The target is a CdiI immunity protein domain-containing protein from Streptomycetaceae.

Target sequence: MDFDELERNLPAAVTLQEAYRAAFYMVEQYISLEEEPDEGLILLLHYLDSDPARWEDWLLSVQRGLKDPETVDPHR

Starting binder sequence: NLPLYTIEIKVGEANGKIRVNVIAKSQRAVNEEEIKRIEEAADEVGREIQSILRDLGYEVVAELSSYYDKKTKELYVFVFIVAQ

The predicted pose of the binder on its target:
Amino acid sequence: MDFDELERNLPAAVTLQEAYRAAFYMVEQYISLEEEPDEGLILLLHYLDSDPARWEDWLLSVQRGLKDPETVDPHR
Amino acid sequence: NLPLYTIEIKVGEANGKIRVNVIAKSQRAVNEEEIKRIEEAADEVGREIQSILRDLGYEVVAELSSYYDKKTKELYVFVFIVAQ
Repeated sequence: MDFDELERNLPAAVTLQEAYRAAFYMVEQYISLEEEPDEGLILLLHYLDSDPARWEDWLLSVQRGLKDPETVDPHR
Repeated sequence: NLPLYTIEIKVGEANGKIRVNVIAKSQRAVNEEEIKRIEEAADEVGREIQSILRDLGYEVVAELSSYYDKKTKELYVFVFIVAQ
């Protein structure tokens, strides 16, 4: 797959809920790379699915990411 | 002989709330009856913790989540407890 083309075909922005679901699937993808489940990744995925605080924690994390956009750069 | 499962309890604090996680992990492949037993055991421990926290005056919410690995037939059960 041409990932430059994929990026061009995705919307320029997503909602907070859409971004949350993307984060969940990204963690799920990392779990699928391992022959035996990594307990920490399994726990993280289930935090994202079932932690009663997950939405509030997400909002705080998004806020933090908006305030410091240079600390973590996925394109470096 | 290994026990059917172990239970680990992790306690912490984040964003002004007490977080308690009950983590039950099977020690071998499990069948449907054993899955239910482990889920019930984790849920019971979780309910006991919730009762303690409520007696201390906290508002408490909790949710149970299970992960069953179809390859190994091993089970994780999580009870996520949040108190404030």

All structures and outcomes described here are computed predictions, not laboratory measurements.

## Step 1: F80S

In simulations of the complex, the F80S variant is predicted to bind less favorably than the starting design, which remains the current lead. F80, on the binder's fourth strand, rests against target residues L43, H46, Y47, S50 and D51. Serine is probably too small and polar to cover this patch, although the model cannot place the variant reliably enough to show its contacts.

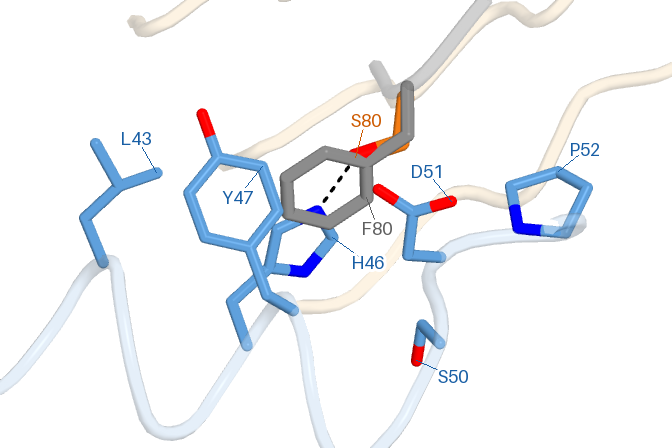
F80S, with the old side chain in gray, the new one in orange, and target residues including L43, H46 and Y47 in blue. These views use one predicted model apiece and draw its polar contacts as dashes; the text follows the consensus of the predictions, so the two can differ.

## Step 2: E63Q and F80L

Per the model, E63Q with F80L probably lowers affinity sharply. Binder E63, on the third strand, lies against target S50 and P52 and forms a salt bridge with R54. Glutamine removes the charge for that bridge, while leucine removes the aromatic ring at position 80. No dependable bound structure emerges, and this step alone cannot separate the two effects.

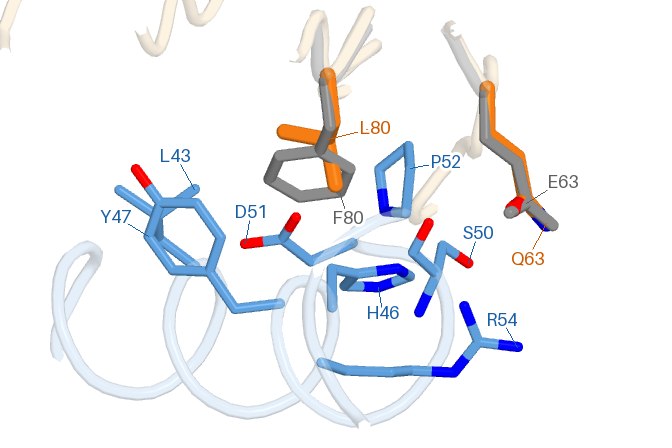
E63Q and F80L beside target H46, Y47, S50, P52 and R54.

## Step 3: R19Y and S65L

If R19Y and S65L are introduced, binding is predicted to weaken greatly. On the second strand, binder R19 pairs with the target acids D51 and D57. On the third, binder S65 hydrogen-bonds to target H46 and S50. The variant's placement is uncertain, but tyrosine lacks the positive charge and leucine lacks the hydroxyl, so either could be responsible.

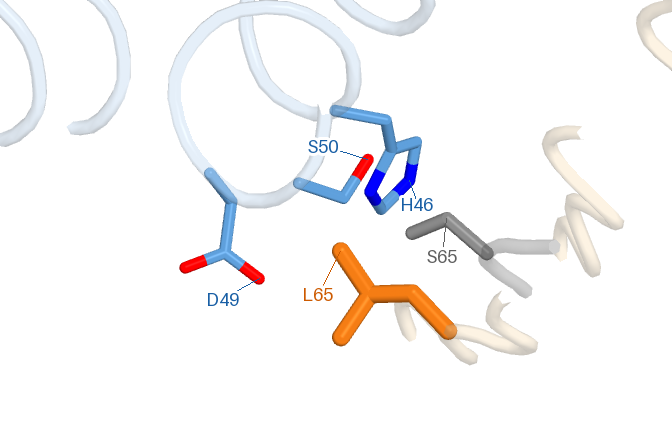
S65L beside target H46, D49 and S50.

## Step 4: F80H and V82I

In simulation, the variant with F80H and V82I is predicted to bind far less favorably than the current lead. Binder V82 sits beside F80 on the fourth strand and touches target P52 and A53. Histidine keeps a ring at position 80, though a smaller and more polar one, and isoleucine adds bulk next door. Either might disturb the fit, but there is no trustworthy structure to check.

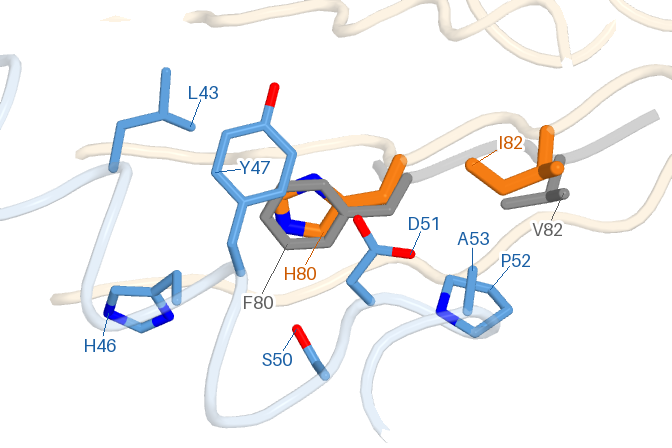
F80H and V82I with target L43, H46, Y47, P52 and A53.

## Step 5: F78N

According to the model, F78N probably lowers affinity. Binder F78, also on the fourth strand, meets I42, L43 and H46 on a target helix. The new contacts cannot be assigned with confidence, but a short polar amide is likely a poor partner for this largely hydrophobic surface.

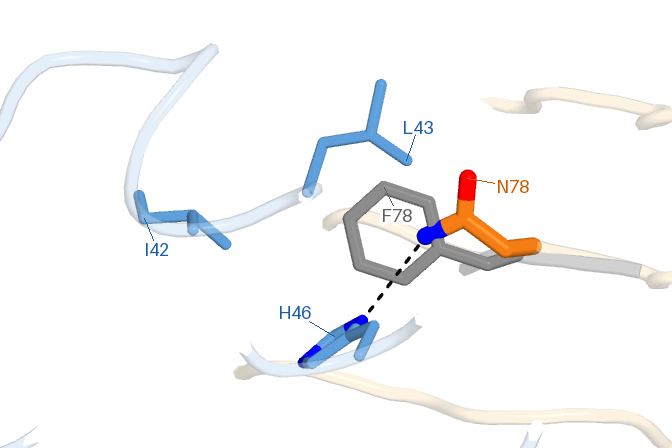
F78N beside target I42, L43 and H46.

## Step 6: F80L

If F80L is introduced alone, binding is expected to weaken greatly, so the loss in step 2 does not require E63Q. Again, the model finds no convincing placement. Hydrophobicity alone appears insufficient, and the target patch from L43 to D51 may need phenylalanine's broad, flat ring. The contacts do not explain why leucine fares worse than serine.

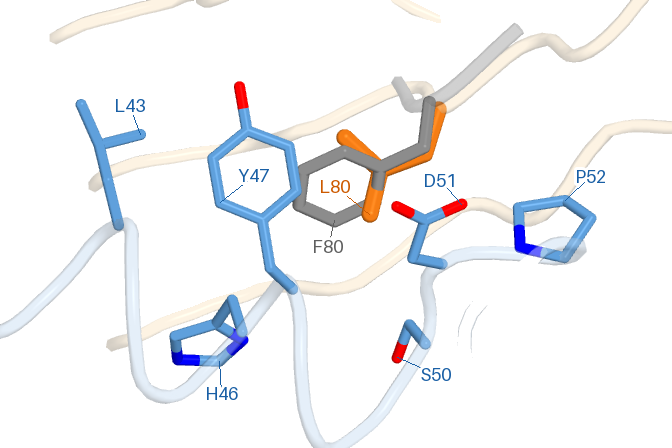
F80L among target L43, H46, Y47, S50 and D51.

## Step 7: E8L and F80E

In simulations, the variant combining E8L and F80E is computed to bind far less favorably than the current lead. Binder E8, on the first strand, lies near the like-charged target E39, so leucine should remove a repulsion. Glutamate at position 80, however, gives up the ring and could bring a negative charge near target D51. The bound geometry is unresolved, but the earlier steps make F80E the likelier cause.

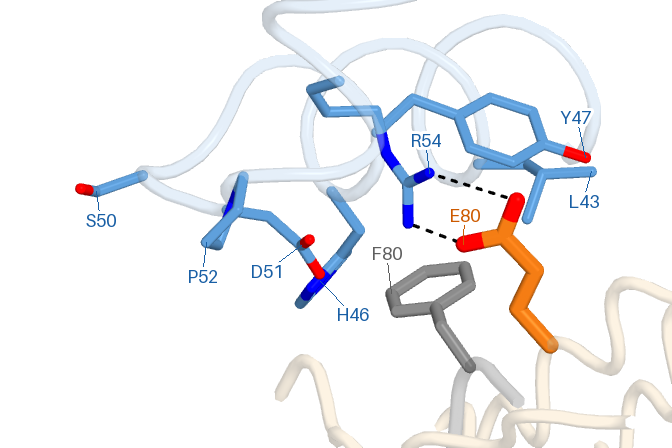
F80E with target L43, H46, Y47, D51 and R54.

## Step 8: E74K

Per the model, E74K probably boosts affinity, and this variant becomes the current lead. E74, on the binder's fourth strand, has no lasting contact with the target. The lysine only grazes target E36, while binder T72 newly settles against that same residue. Exchanging a negative charge for a positive one plausibly makes this end of the binder more compatible with the target's acidic loop, even without a salt bridge from K74.

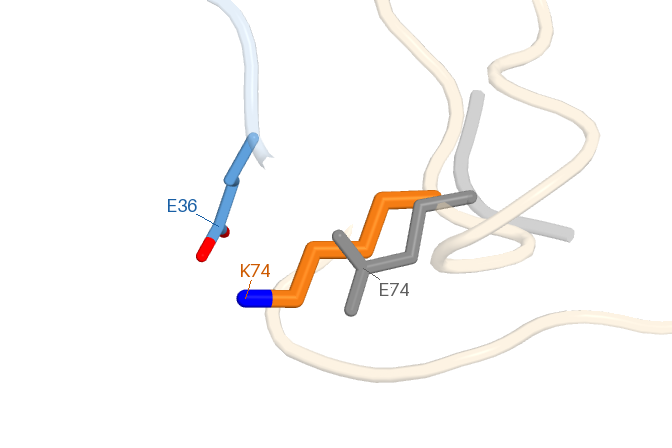
E74K near target E36.

## Step 9: Y76L and F78Y

If Y76L and F78Y are introduced, binding is predicted to weaken. Binder Y76, on the fourth strand, covers target E39 and I42, whereas leucine reaches only I42. Tyrosine at position 78 keeps target L43 and H46 but loses I42. The contact between binder T72 and target E36 also disappears. Thinner packing may explain the decline, even though binder E8 no longer sits close to target E39.

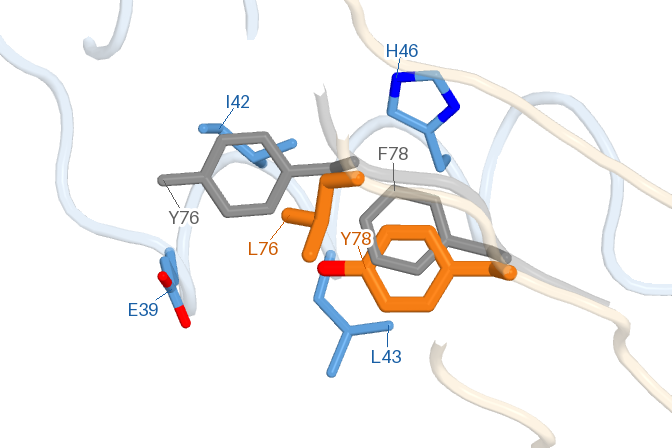
Y76L and F78Y beside target E39, I42, L43 and H46.

## Step 10: I23P and V61L

In simulations, the variant with I23P and V61L is predicted to bind about as favorably as the current lead, and neither replacement is kept. On the second strand, proline gives up only glancing contacts with target E39 and L43. On the third, leucine rests on target P52 just as valine does. Binder N21 loses its hydrogen bond and packing with target Y47, while the unfavorable approach of binder E8 to target E39 also goes. These changes may be minor or may offset each other.

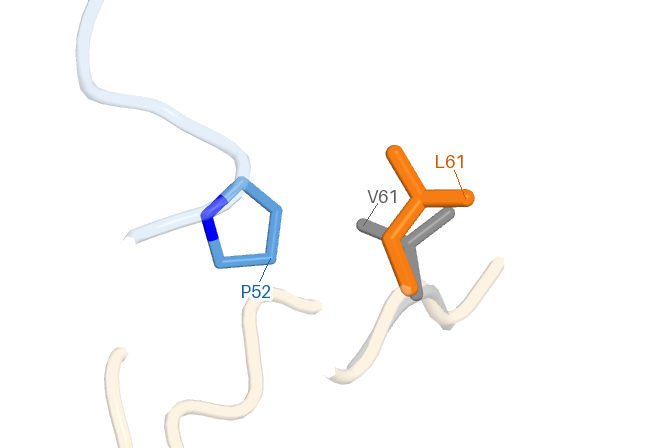
V61L beside target P52.

## Step 11: E8K and Y67H

The model suggests that E8K with Y67H raises affinity, and both join E74K in the current lead. Lysine at position 8 turns a like-charge encounter with target E39 into a salt bridge. On the third strand, histidine at position 67 preserves tyrosine's packing against target I42 and H46 and adds a hydrogen bond to H46. Both changes make chemical sense, but neither is tested alone.

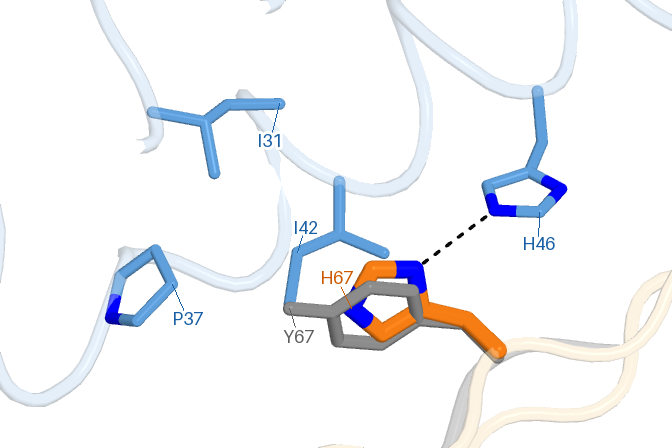
Y67H with target I31, P37, I42 and H46.

## Step 12: N15W and V82Y

If N15W and V82Y are introduced, binding is expected to fall steeply. Binder N15, in a loop, hydrogen-bonds to target D57 and touches L60, while tryptophan finds no stable contact. Tyrosine at position 82 keeps target P52 and adds packing with A53 and a hydrogen bond to E56. Elsewhere, binder D69 meets target P37, but binder E63 loses its bridge to target R54. The lost interactions apparently outweigh the new ones.

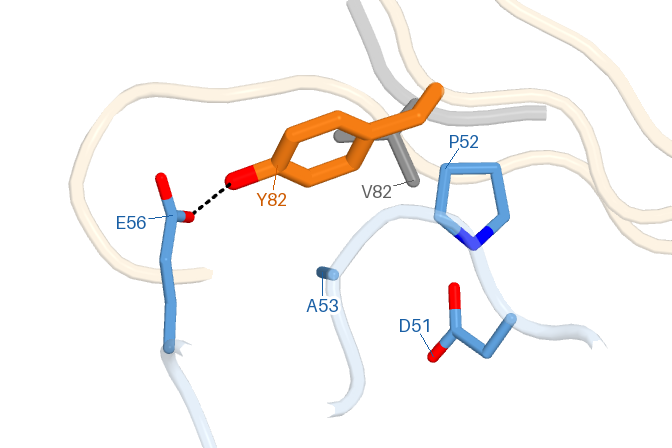
V82Y beside target D51, P52, A53 and E56.

## Step 13: S65Y and H67I

Simulated with the target, the variant carrying S65Y and H67I is predicted to bind far less favorably than the current lead. Binder S65 and H67 both hydrogen-bond to target H46, and S65 also bonds to target S50. Isoleucine's side chain cannot form such bonds, and tyrosine may be too long for serine's place. This remains an inference, since the model yields no reliable arrangement of the complex.

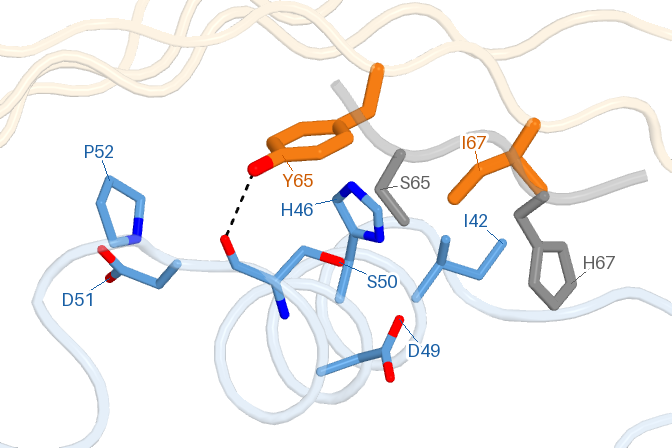
S65Y and H67I with target I42, H46, D49 and S50.

## Step 14: R19A

Per the model, R19A probably causes a large drop in affinity. In the current lead, binder R19 forms a salt bridge with target D57. Alanine makes no sustained contact, and a new touch between binder D69 and target P37 does not compensate. Because this replacement comes alone, it points to the value of a long, positively charged side chain facing this acidic region.

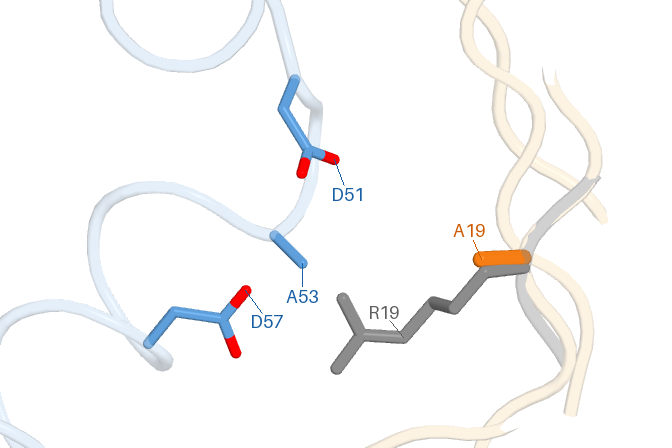
R19A near target D51, A53 and D57.

## Step 15: N21V and H67N

If N21V and H67N are introduced, binding is predicted to improve, and both pass into the current lead. On the second strand, valine gives up N21's hydrogen bond to target Y47 and only brushes L43 and Y47. Asparagine at position 67 retains the packing with target I42 and H46 and the bond to H46. The contacts alone do not explain the gain. Valine's preference for strands may help, as may its lower cost of shedding water, but neither replacement can take sole credit.

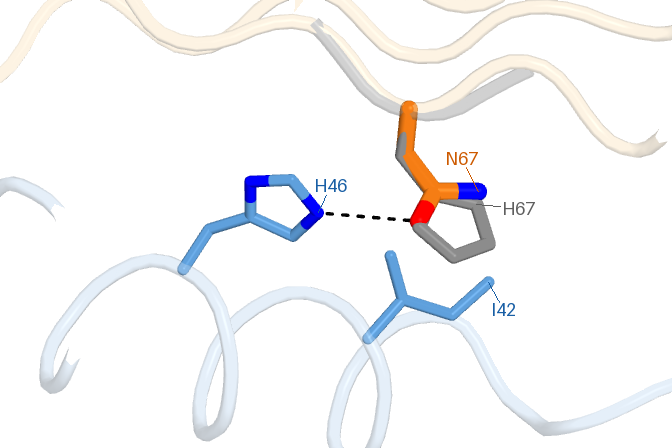
H67N beside target I42 and H46.

## Step 16: S66D and F80P

In simulations, the variant with S66D and F80P is computed to bind far less favorably than the current lead. Binder position 66, on the third strand, only skims target H46 before and after. Proline at position 80 touches target Y47, D51 and P52 but abandons L43, H46 and S50. Target H46 also loses its packing with binder S65 and its hydrogen bond with binder N67. Proline is the likelier cause, since it removes the aromatic ring and can disrupt a strand's backbone hydrogen bonding.

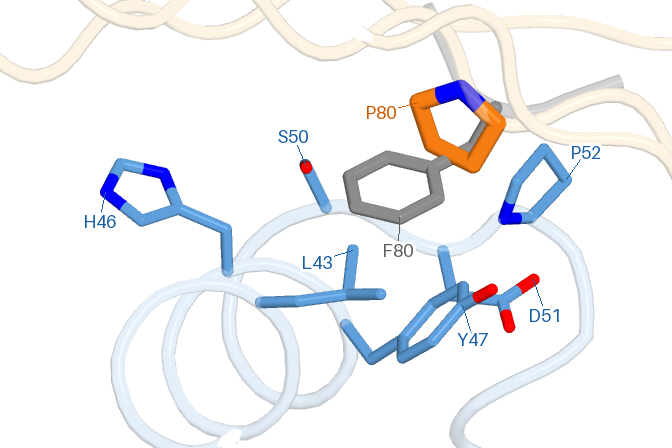
F80P among target L43, H46, Y47, S50, D51 and P52.

## Step 17: R19K and S65Y

According to the model, R19K with S65Y probably reduces affinity greatly. Lysine at position 19 bridges to both target D51 and D57, and binder K17 gains a bridge to D57, so charge pairing survives. Tyrosine at position 65 still touches target H46 but loses serine's hydrogen bonds to H46 and S50, and binder N67 loses contact with target I42. Together with steps 3 and 13, this suggests that position 65 needs a small polar residue, although it is never changed alone.

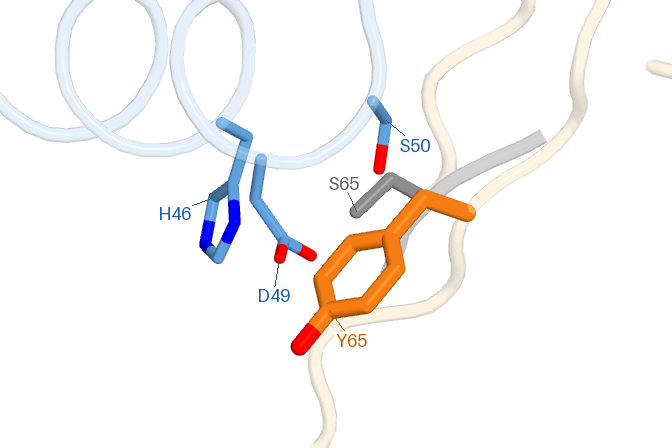
S65Y beside target H46, D49 and S50.

## Step 18: S66T and Y76N

If S66T and Y76N are introduced, binding is expected to weaken. Threonine at position 66 hardly engages target H46, much like serine. Asparagine at position 76 makes only faint contact with target E39 and I42, where tyrosine packs against both. Binder K25 gains a salt bridge with target E39, which apparently cannot make up for the missing ring.

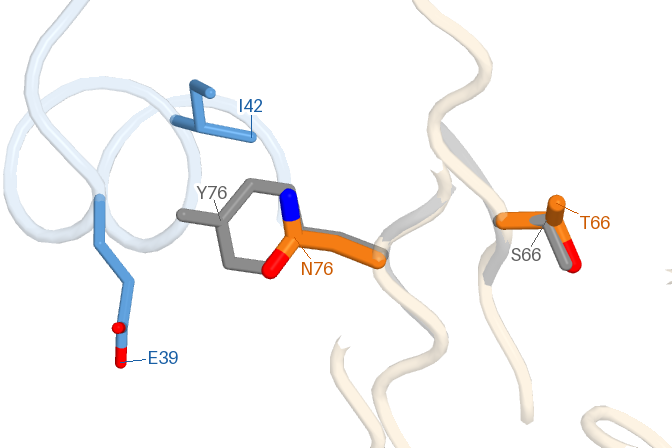
Y76N and S66T with target E39 and I42.

## Step 19: K17R and Y76Q

In simulations, the variant with K17R and Y76Q is predicted to bind less favorably than the current lead. On the second strand, arginine keeps K17's salt bridge to target E56, packs against that residue and adds a bridge to D57. Binder K25 again pairs with target E39. Glutamine at position 76, however, scarcely reaches target E39 and I42. As in steps 9 and 18, losing the tyrosine accompanies a decline, and the effect of K17R alone remains unknown.

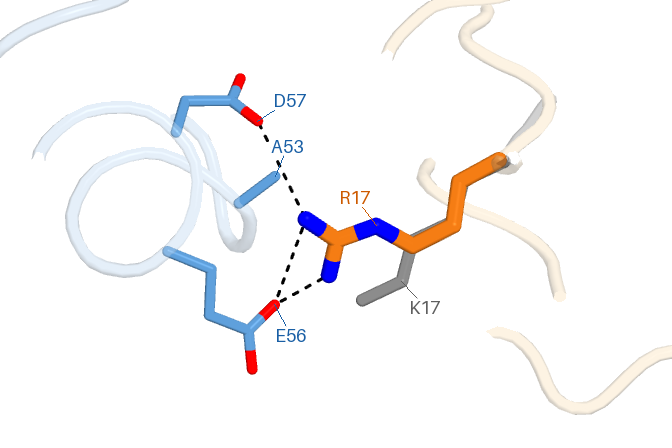
K17R near target A53, E56 and D57.

## The final design

The best design is the lead from step 15, which carries E8K, N21V, Y67N (by way of histidine) and E74K. It is predicted to bind far more favorably than the starting design, and its interface is modelled with confidence.

Final binder sequence: NLPLYTIKIKVGEANGKIRVVVIAKSQRAVNEEEIKRIEEAADEVGREIQSILRDLGYEVVAELSSNYDKKTKKLYVFVFIVAQ

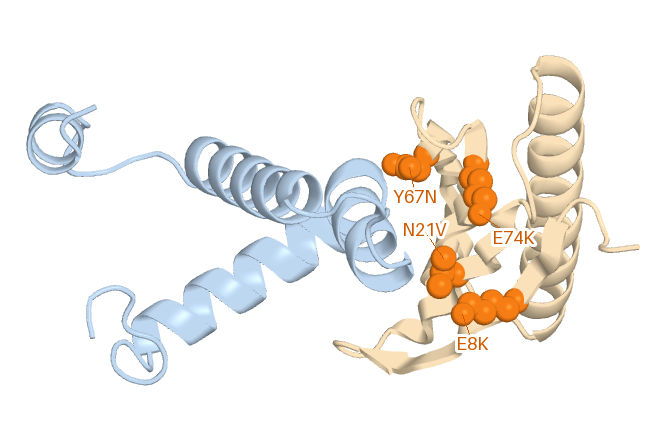
The whole final complex, with the target in pale blue, the binder in pale orange and the side chains that differ from the start as orange spheres.

## What this target wants

The predictions favor a row of aromatic side chains on the binder's fourth strand. Y76 covers target E39 and I42, F78 meets target I42, L43 and H46, and F80 spans the target patch from L43 to D51. Alongside them, the favored design uses compact polar residues, S65 and N67, to hydrogen-bond with target H46, and modest hydrophobic ones, V61 and V82, to touch target P52.

Around this center, the predictions favor complementary charge. Binder K8, K17, R19 and K71 pair with target E39, E56, D57 and E35 respectively, and binder K74 lies near target E36. Binder E63 answers the positive target R54, while binder N15 adds a hydrogen bond to target D57. Single replacements give the clearest support for R19, K74, F78 and F80.

The predictions disfavor trading the aromatic rings for smaller or polar groups, placing bulk at position 65, removing the positive charge at position 19, and enlarging positions 15 and 82 together. They also argue against leaving acidic binder residues near target E36 and E39. Extra salt bridges at the edge are not predicted to rescue a design that gives up its central packing or hydrogen bonds.